The target was a DUF1330 domain-containing protein from Pseudomonadota: MKGYWLILGSDVKDAVAQDQYAALWKPIASRFQAKVRVLDASVVLREAHTTRRVVVVEFPSVALARACYDDAAYQDAIQFALVASHRELLIIEGDLA

The starting design was a 63-residue minibinder: SLSFEEYERLLERVYERSLAGLDRDERAGSPFGMSPRRAAEIRREIEEIRRESRRELRRAFAQ

Folding the sequences together gives this model.
């Protein structure tokens, strides 16, 4: 069993903020052994109201997925993401691959 | 959207907290699997990312 972030986001409205978030995410991802698992195919929208982007982040465990979100550095880095777009983030346990 | 100063303060705080978090992970070892070598590599990554982020931020607000 692994941990995952499922991120459902809008289009990016602030590219500067998004670029900063992406850069700051890299060492945080390294600390928590996170791997971005973005689906290669475009999102096929059916019952999506605002979702335009989907990001899946894989962690070795749900404990690490939760710890990463609660990390003080991430809680500040997320402010760039929240300026860049609207998103929902859910943490799940499973085996998606 | 944030002003340049707001972005810069947030960037500095993330840098500080990333280094503090890394130090804690190194001391704890588990569940992060943190070794002195891995911690040194991540520390260098944090420092490089900070320099890059500052340069990109300044460029973006100079336009």
């Amino acid at each position: 069993m692994k941990g995952y972030w499922l991120i459902l986001g809008s289009d990016v409205k602030d590219a500067v903020a998004q670029d900063q978030y992406a850069a700051l995410w890299k060492p945080i991802a390294s600390r928590f052994q996170a791997k971005v698992r973005v689906l290669d195919a475009s999102v096929v929208l059916r019952e999506a109201h605002t979702t335009r982007r989907v990001v899946v982040v894989e962690f070795p465990s749900v404990a690490l997925a939760r710890a990463c979100y609660d990390d003080a550095a991430y809680q500040d880095a997320i402010q760039f993401a929240l300026v860049a777009s609207h998103r929902e983030l859910l943490i799940i346990e499973g085996d998606l691959a | 959207s944030l002003s340049f100063e707001e972005y810069e303060r947030l960037l500095e705080r993330v840098y500080e907290r990333s280094l503090a978090g890394l130090d804690r992970d190194e001391r704890a070892g588990s569940p992060f699997g943190m070794s002195p070598r891995r911690a040194a590599e991540i520390r260098r990554e944090i420092e490089e990312i900070r320099r890059e982020s500052r340069r990109e931020l300044r460029r973006a607000f100079a336009q």

The site lay mainly on two helical stretches of the target, roughly V16 to F32 and A72 to V83. Binder helix 1 covered target L24, D76 and F80 and reached R31, while helix 2 ran past target S30, P27, A23 and Q20. From the connecting loop, binder F32 rested against target F32 and L64.

All structures and binding effects here were computed rather than measured, so however plausible, they remain predictions. Each variant was made from the best design so far, called the reference, and compared with it. Swaps were carried forward only where stated.

## Variant 1: I46->V

I46->V shortened a helix 2 side chain that lay against target P27. Predicted binding was weaker. Valine still touched P27, but binder E45 lost its contact with that proline, and binder S53 its backbone hydrogen bond to target Q20. The missing methyl group may have helped seat the helix.

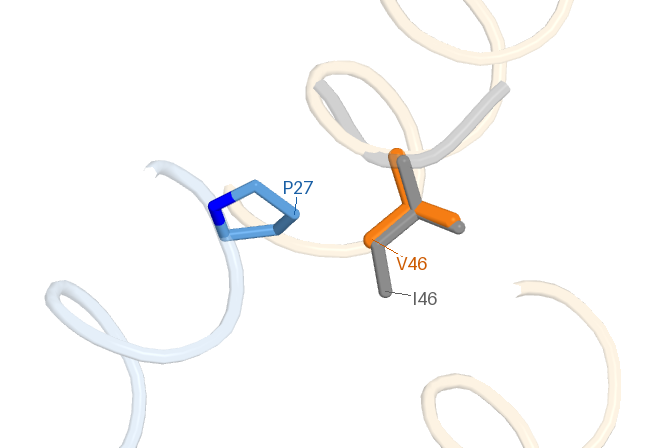
I46->V beside target P27, with the old side chain in gray, the new one in orange and target residues in blue. In every panel, a dashed line is a polar contact in that particular model; some don't hold up in repeat predictions, and the text doesn't count them.

## Variant 2: G21->D

G21->D added an acidic side chain to helix 1, where glycine had only grazed target R31. The result was a large predicted loss, and the binder could not be placed reliably. There may have been too little room for aspartate, but no dependable contacts were available to check this.

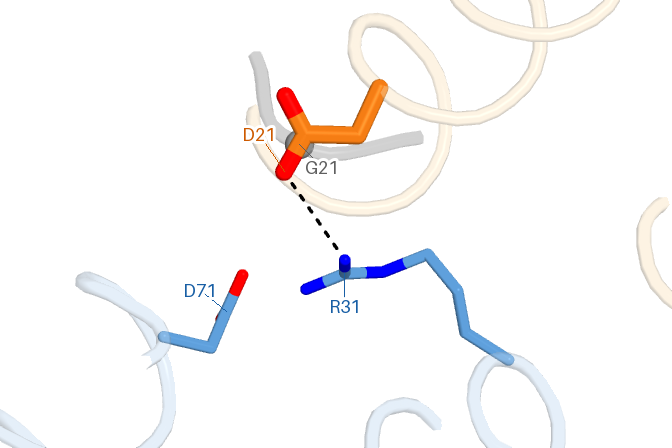
G21->D with target R31 and D71.

## Variant 3: L22->E

Binder L22, on helix 1, leaned on target R31. With L22->E, the design was predicted to bind far worse, and its position on the target became uncertain. Although glutamate can pair with arginine, nonpolar contact with the arginine's hydrocarbon stem may have mattered more here.

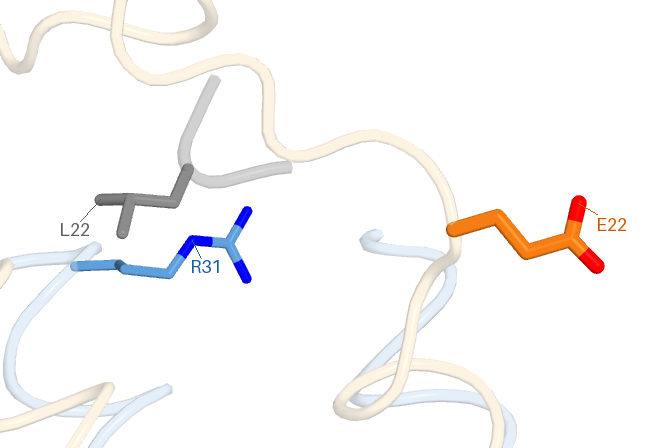
L22->E near target R31, with the variant overlaid on the reference pose.

## Variant 4: I49->T/E56->R

I49->T/E56->R changed helix 2, where I49 touched target A23 and E56 brushed target Q20. Predicted binding was about the same, and the reference stayed. Binder T49 now met target P27, and R56 formed a salt bridge with target D19. The swaps could each have been neutral or could have offset one another.

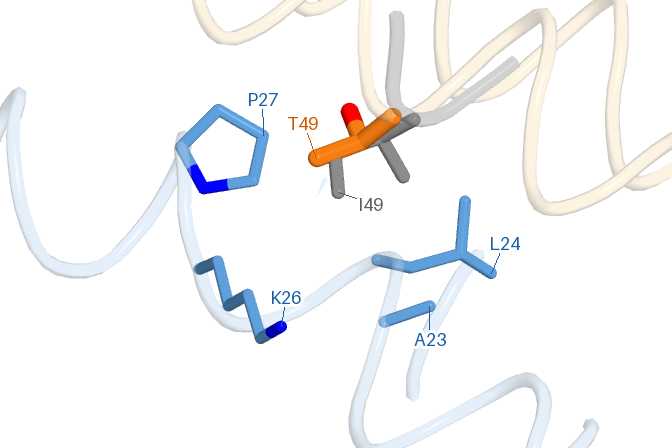
I49->T among target A23, L24, K26 and P27.

## Variant 5: Y7->L

Y7->L replaced a helix 1 tyrosine that hydrogen-bonded to target D14 and lay against A17 and F80. The modelled interaction got much weaker. Leucine scarcely reached F80, and binder L2, L10 and R13 lost packing against target V83, Q79 and D76, respectively. A shorter, wholly nonpolar side chain seemed to support this end of the helix poorly.

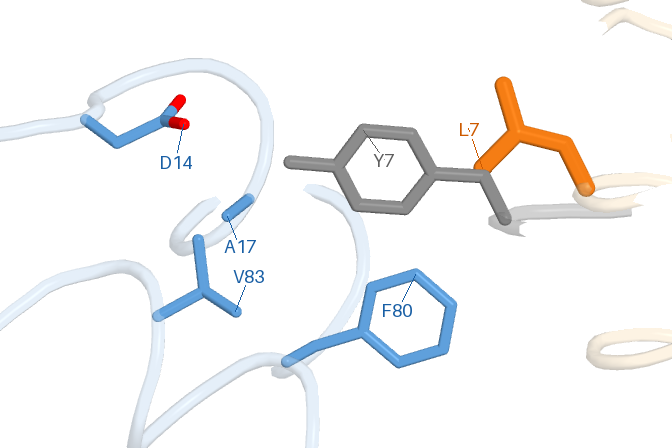
Y7->L with target D14, A17, F80 and V83.

## Variant 6: L2->M/R37->E

L2->M/R37->E altered a loop residue touching target V83 and a helix 2 residue with no lasting target contact. The pair was predicted to be advantageous and became the reference. Binder M2 still touched V83, and E37 found no steady partner, so the contacts neither explained the gain nor assigned it to one swap.

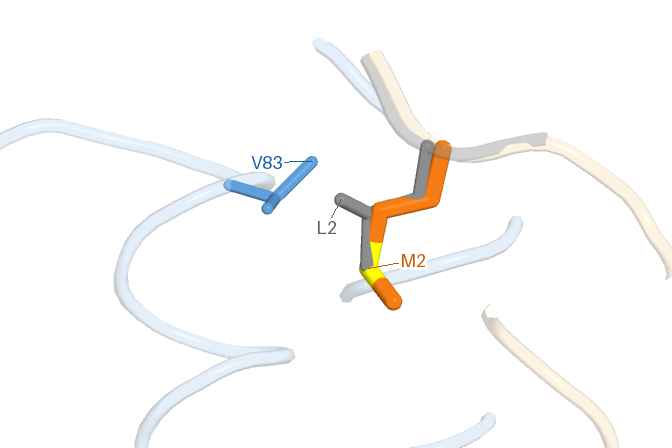
L2->M next to target V83.

## Variant 7: L10->A

Binder L10 spanned target D76, Q79 and F80 from helix 1. Trimming it with L10->A gave a predicted loss. Alanine reached only F80, and binder M2 slipped off target V83. Leucine's bulk probably helped cover this face of the target helix.

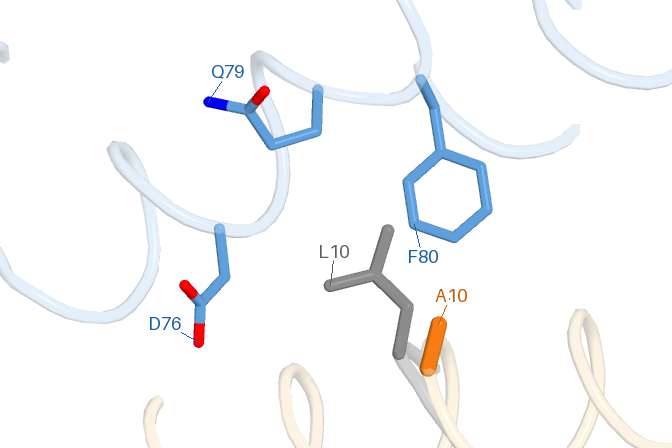
L10->A facing target D76, Q79 and F80.

## Variant 8: Y7->W

Y7->W enlarged the binder residue that met target D14, A17 and F80. This variant was predicted to bind worse. Tryptophan spread over target V16, A17, Q20 and F80 but made no hydrogen bond to D14. The wider coverage apparently did not make up for a poorer fit or the altered polar chemistry.

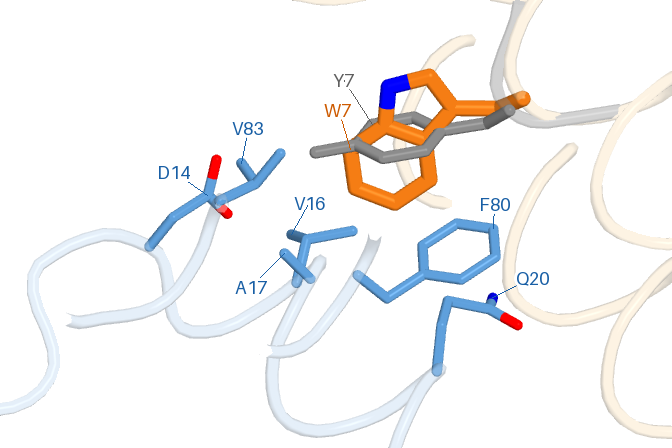
Y7->W with target D14, V16, A17, Q20 and F80.

## Variant 9: Y7->L/L10->K

Y7->L/L10->K changed two binder neighbours of target F80. Y7 also contacted target D14 and A17, and L10 target D76 and Q79. Predicted binding was far weaker. Binder L7 lay against F80, while K10 hardly reached it. Binder I49 picked up target K26, but binder M2 and A60 lost their packing, and S53 its backbone hydrogen bond. Both helices seemed disturbed, though the lysine's share was unclear, since Y7->L alone had already caused a large predicted loss.

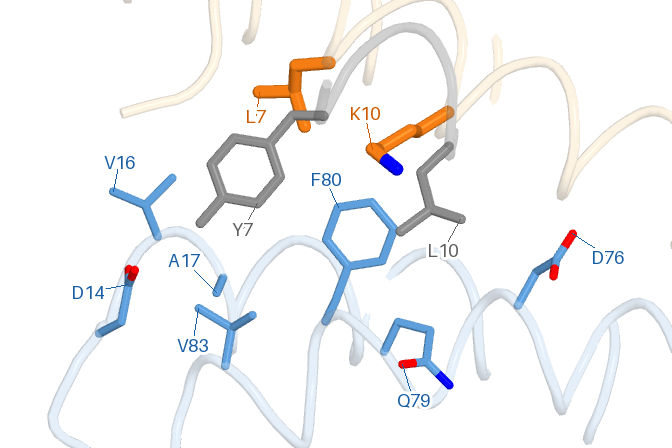
Y7->L/L10->K with target D14, A17, D76, Q79 and F80.

## Variant 10: L22->A/E45->M

Binder L22 rested on target R31, while E45 touched target P27 and hydrogen-bonded to S30. L22->A/E45->M was predicted to be highly damaging. Alanine only skimmed R31, and methionine lay along target K26 and P27 without the hydrogen bond. Binder I49 gained contact with K26, but binder F32 parted from target F32. Reduced packing around R31 was a plausible cause, although neither swap was isolated.

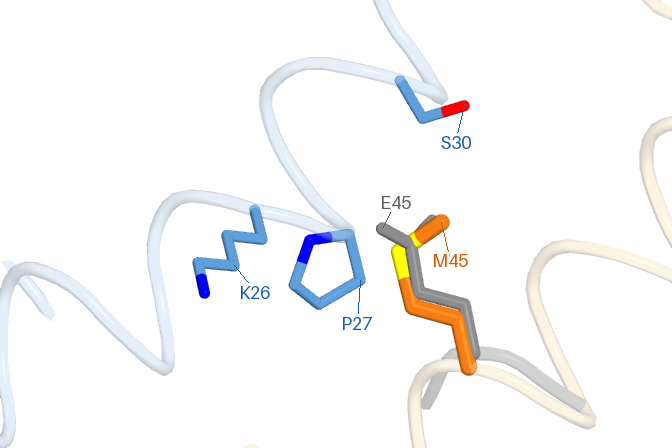
E45->M beside target K26, P27 and S30.

## Variant 11: Y15->E

Y15->E put a charge at a helix 1 position that had no persistent contact with the target. The modelled interaction got weaker. Glutamate made no such contact either, so the interface offered no explanation. An effect on the binder's own fold was possible.

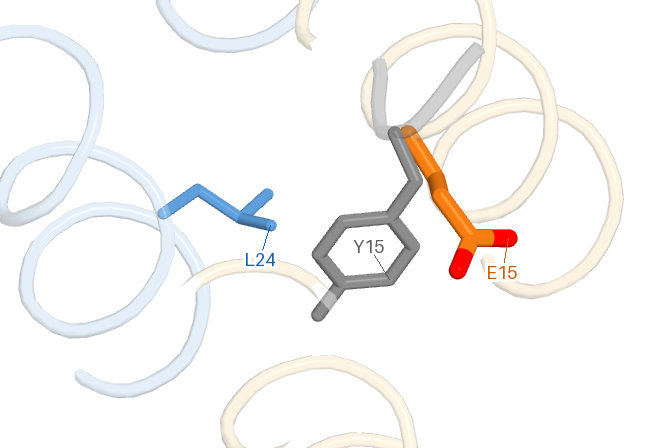
Y15->E with target L24.

## Variant 12: S18->Y/E45->Q

Binder S18 lightly touched target I28, R31 and A73, and E45 contacted target P27 and S30. S18->Y/E45->Q was predicted to be tolerated, with no clear gain, and was not kept. Tyrosine nestled against target L24, P27, I28 and A73 and hydrogen-bonded to the L24 backbone. Glutamine kept the S30 bond and touched target K26, while binder G21 and R38 gained backbone-mediated hydrogen bonds with target R31. Why this richer interface brought no predicted benefit was unclear.

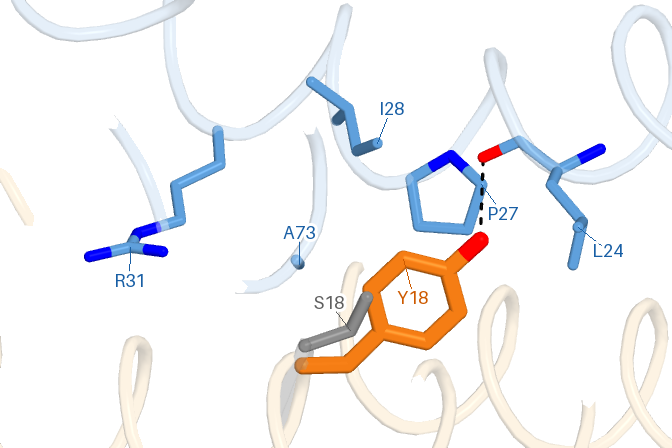
S18->Y among target L24, P27, I28, R31 and A73.

## Variant 13: I42->W/I49->M

I42->W/I49->M replaced two helix 2 isoleucines, the first against target S30 and R31 and the second against A23. The design was predicted to bind much worse, and no trustworthy arrangement of the complex emerged. The bulky tryptophan or the longer methionine may have crowded the target helix.

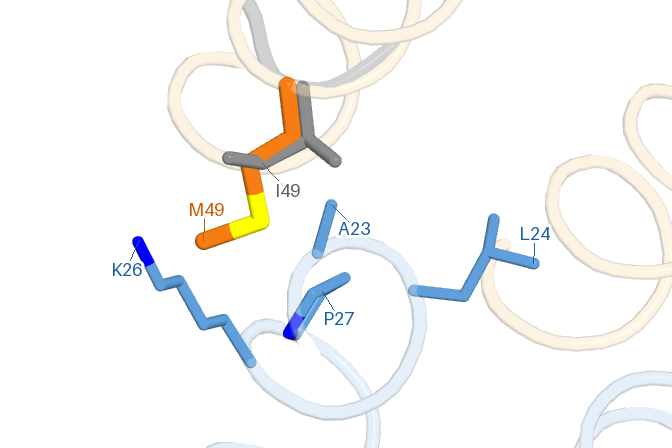
I49->M near target A23, L24, K26 and P27, with the variant overlaid on the reference pose.

## Variant 14: I49->V

I49->V removed a methyl group from the binder residue facing target A23. Predicted binding was stronger, and this variant became the reference. Despite being smaller, valine touched target L24 and P27 as well as A23. A compact, branched side chain probably settled more snugly between the turns of the target helix.

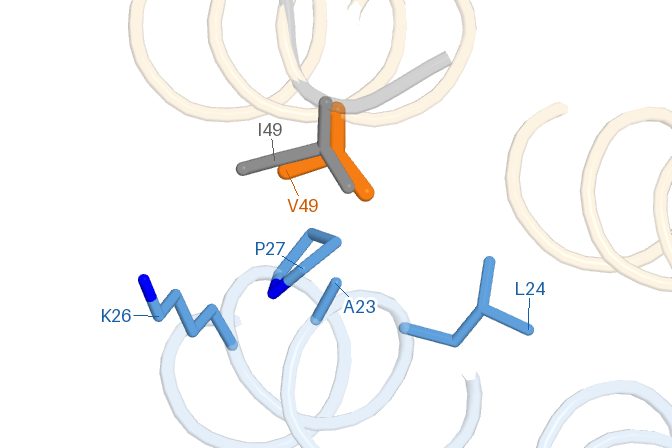
I49->V with target A23, L24, K26 and P27.

## Variant 15: I42->K

I42->K introduced a positive charge where the binder lay against target S30 and R31. A large predicted loss followed. Lysine hydrogen-bonded to S30 but gave up the packing. Binder L22 also came off R31, and the backbone-mediated bonds from binder F32 to target Q33 and from binder R38 to target S30 disappeared. Lost nonpolar contact and repulsion from R31 may both have contributed.

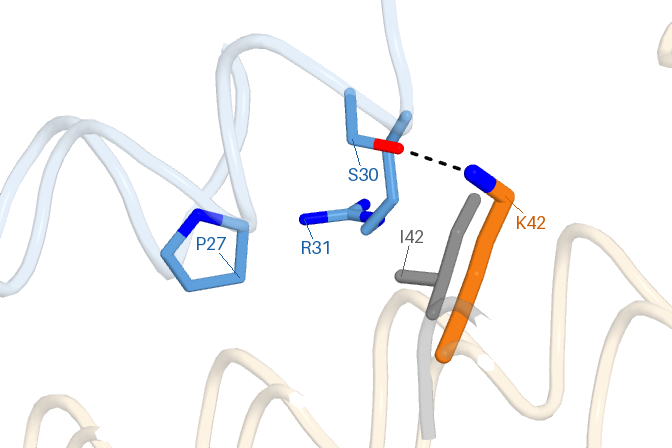
I42->K beside target P27, S30 and R31.

## Variant 16: Y7->Q/E56->R

Binder Y7 contacted target D14, A17 and F80, whereas E56 only grazed target Q20. With Y7->Q/E56->R, the modelled interaction got stronger, and both swaps entered the reference. Glutamine retained just the F80 contact, while arginine stretched across target V16, D19 and Q20 and hydrogen-bonded to Q20. Binder M2 moved from target V83 to F80, which binder L11 also engaged. Binder E45 gained target K26, and binder A60 left V16. The D14 bond thus appeared dispensable in this setting, but neither swap could be credited alone.

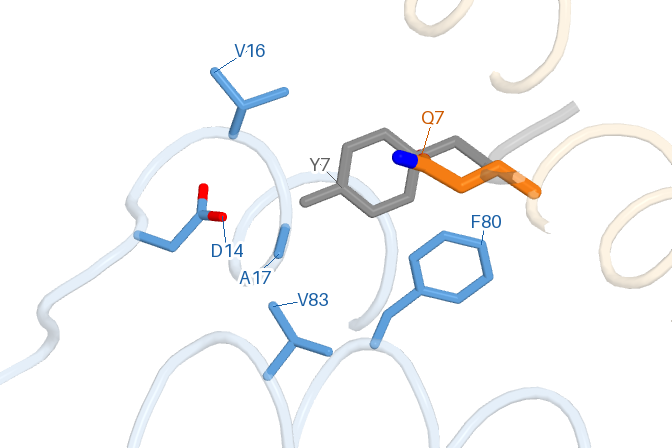
Y7->Q with target D14, V16, A17, F80 and V83.

## Variant 17: Q7->F/L22->A

Q7->F/L22->A changed binder residues resting on target F80 and R31, respectively. Predicted binding was much weaker. Phenylalanine touched target A17 and F80, but alanine hardly met R31. Binder M2 returned from F80 to target V83, binder A60 regained target V16, and binder R56 traded target Q20 for a salt bridge with D19. Both variants containing L22->A had now fared badly, which implicated that swap without isolating it.

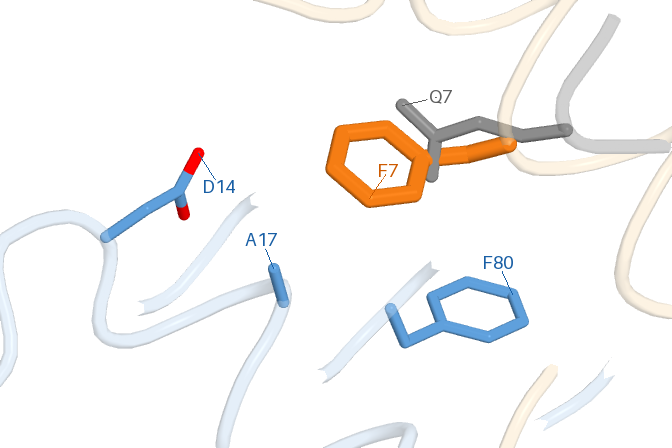
Q7->F near target D14, A17 and F80.

## Variant 18: E45->W

Binder E45 lay along target K26 and P27 and hydrogen-bonded to S30. E45->W left predicted binding essentially unchanged and was not carried forward. Tryptophan kept the packing but lost the bond, while binder G21 gained a backbone hydrogen bond to target R31. This position seemed to have room to spare and little need for the S30 bond.

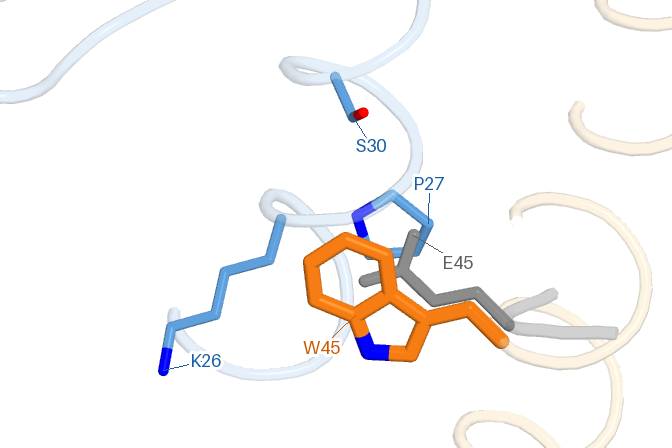
E45->W with target K26, P27 and S30.

## Variant 19: V49->W

V49->W placed a large ring where binder valine met target A23, L24 and P27. The swap was predicted to be severely damaging. Tryptophan touched A23 and L24 and hydrogen-bonded to the A23 backbone, but missed P27. Binder E45 lost target K26 and P27, and binder S53 its backbone bond to target Q20, suggesting that the ring pushed helix 2 out of place.

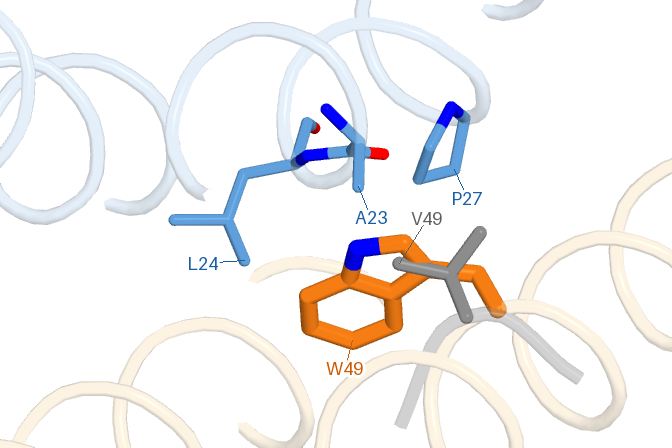
V49->W against target A23, L24 and P27.

## The final design

The best design overall was variant 16: SMSFEEQERLLERVYERSLAGLDRDERAGSPFGMSPERAAEIRREIEEVRRESRRRLRRAFAQ

It carried L2->M/Y7->Q/R37->E/I49->V/E56->R and was predicted to bind far better than the starting design, with a confidently modelled interface.

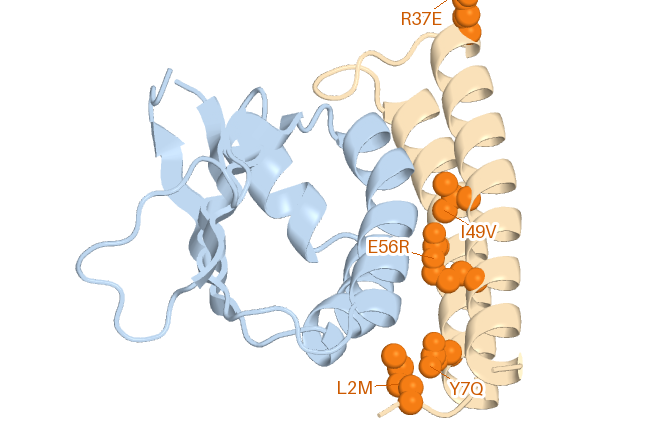
The whole final complex, with the target in pale blue, the binder in pale orange and side chains that differ from the start as orange spheres.

## What the predictions favored

On binder helix 1, nonpolar L10, L11 and V14 covered the surface around target L24, A77 and F80, while binder R13 and R17 formed salt bridges with target D76. Of these, only position 10 was varied, and the predictions favored leucine. Binder position 7 suited tyrosine, or glutamine together with R56 reaching target D19 and Q20. Leucine and tryptophan there gave predicted losses.

Around target S30 and R31, the predictions favored aliphatic side chains at binder L22 and I42 and glycine at position 21, with binder D25 supplying the salt bridge to R31. Along target A23, L24 and P27, exact size seemed to matter, with isoleucine preferred at binder position 46 and valine at 49. Binder position 45 was more permissive.

The changes to avoid, by these predictions, were acidic residues at binder positions 15, 21 and 22, lysine at 42, a bulky ring at 49, and trimming L10, I46 or, probably, L22.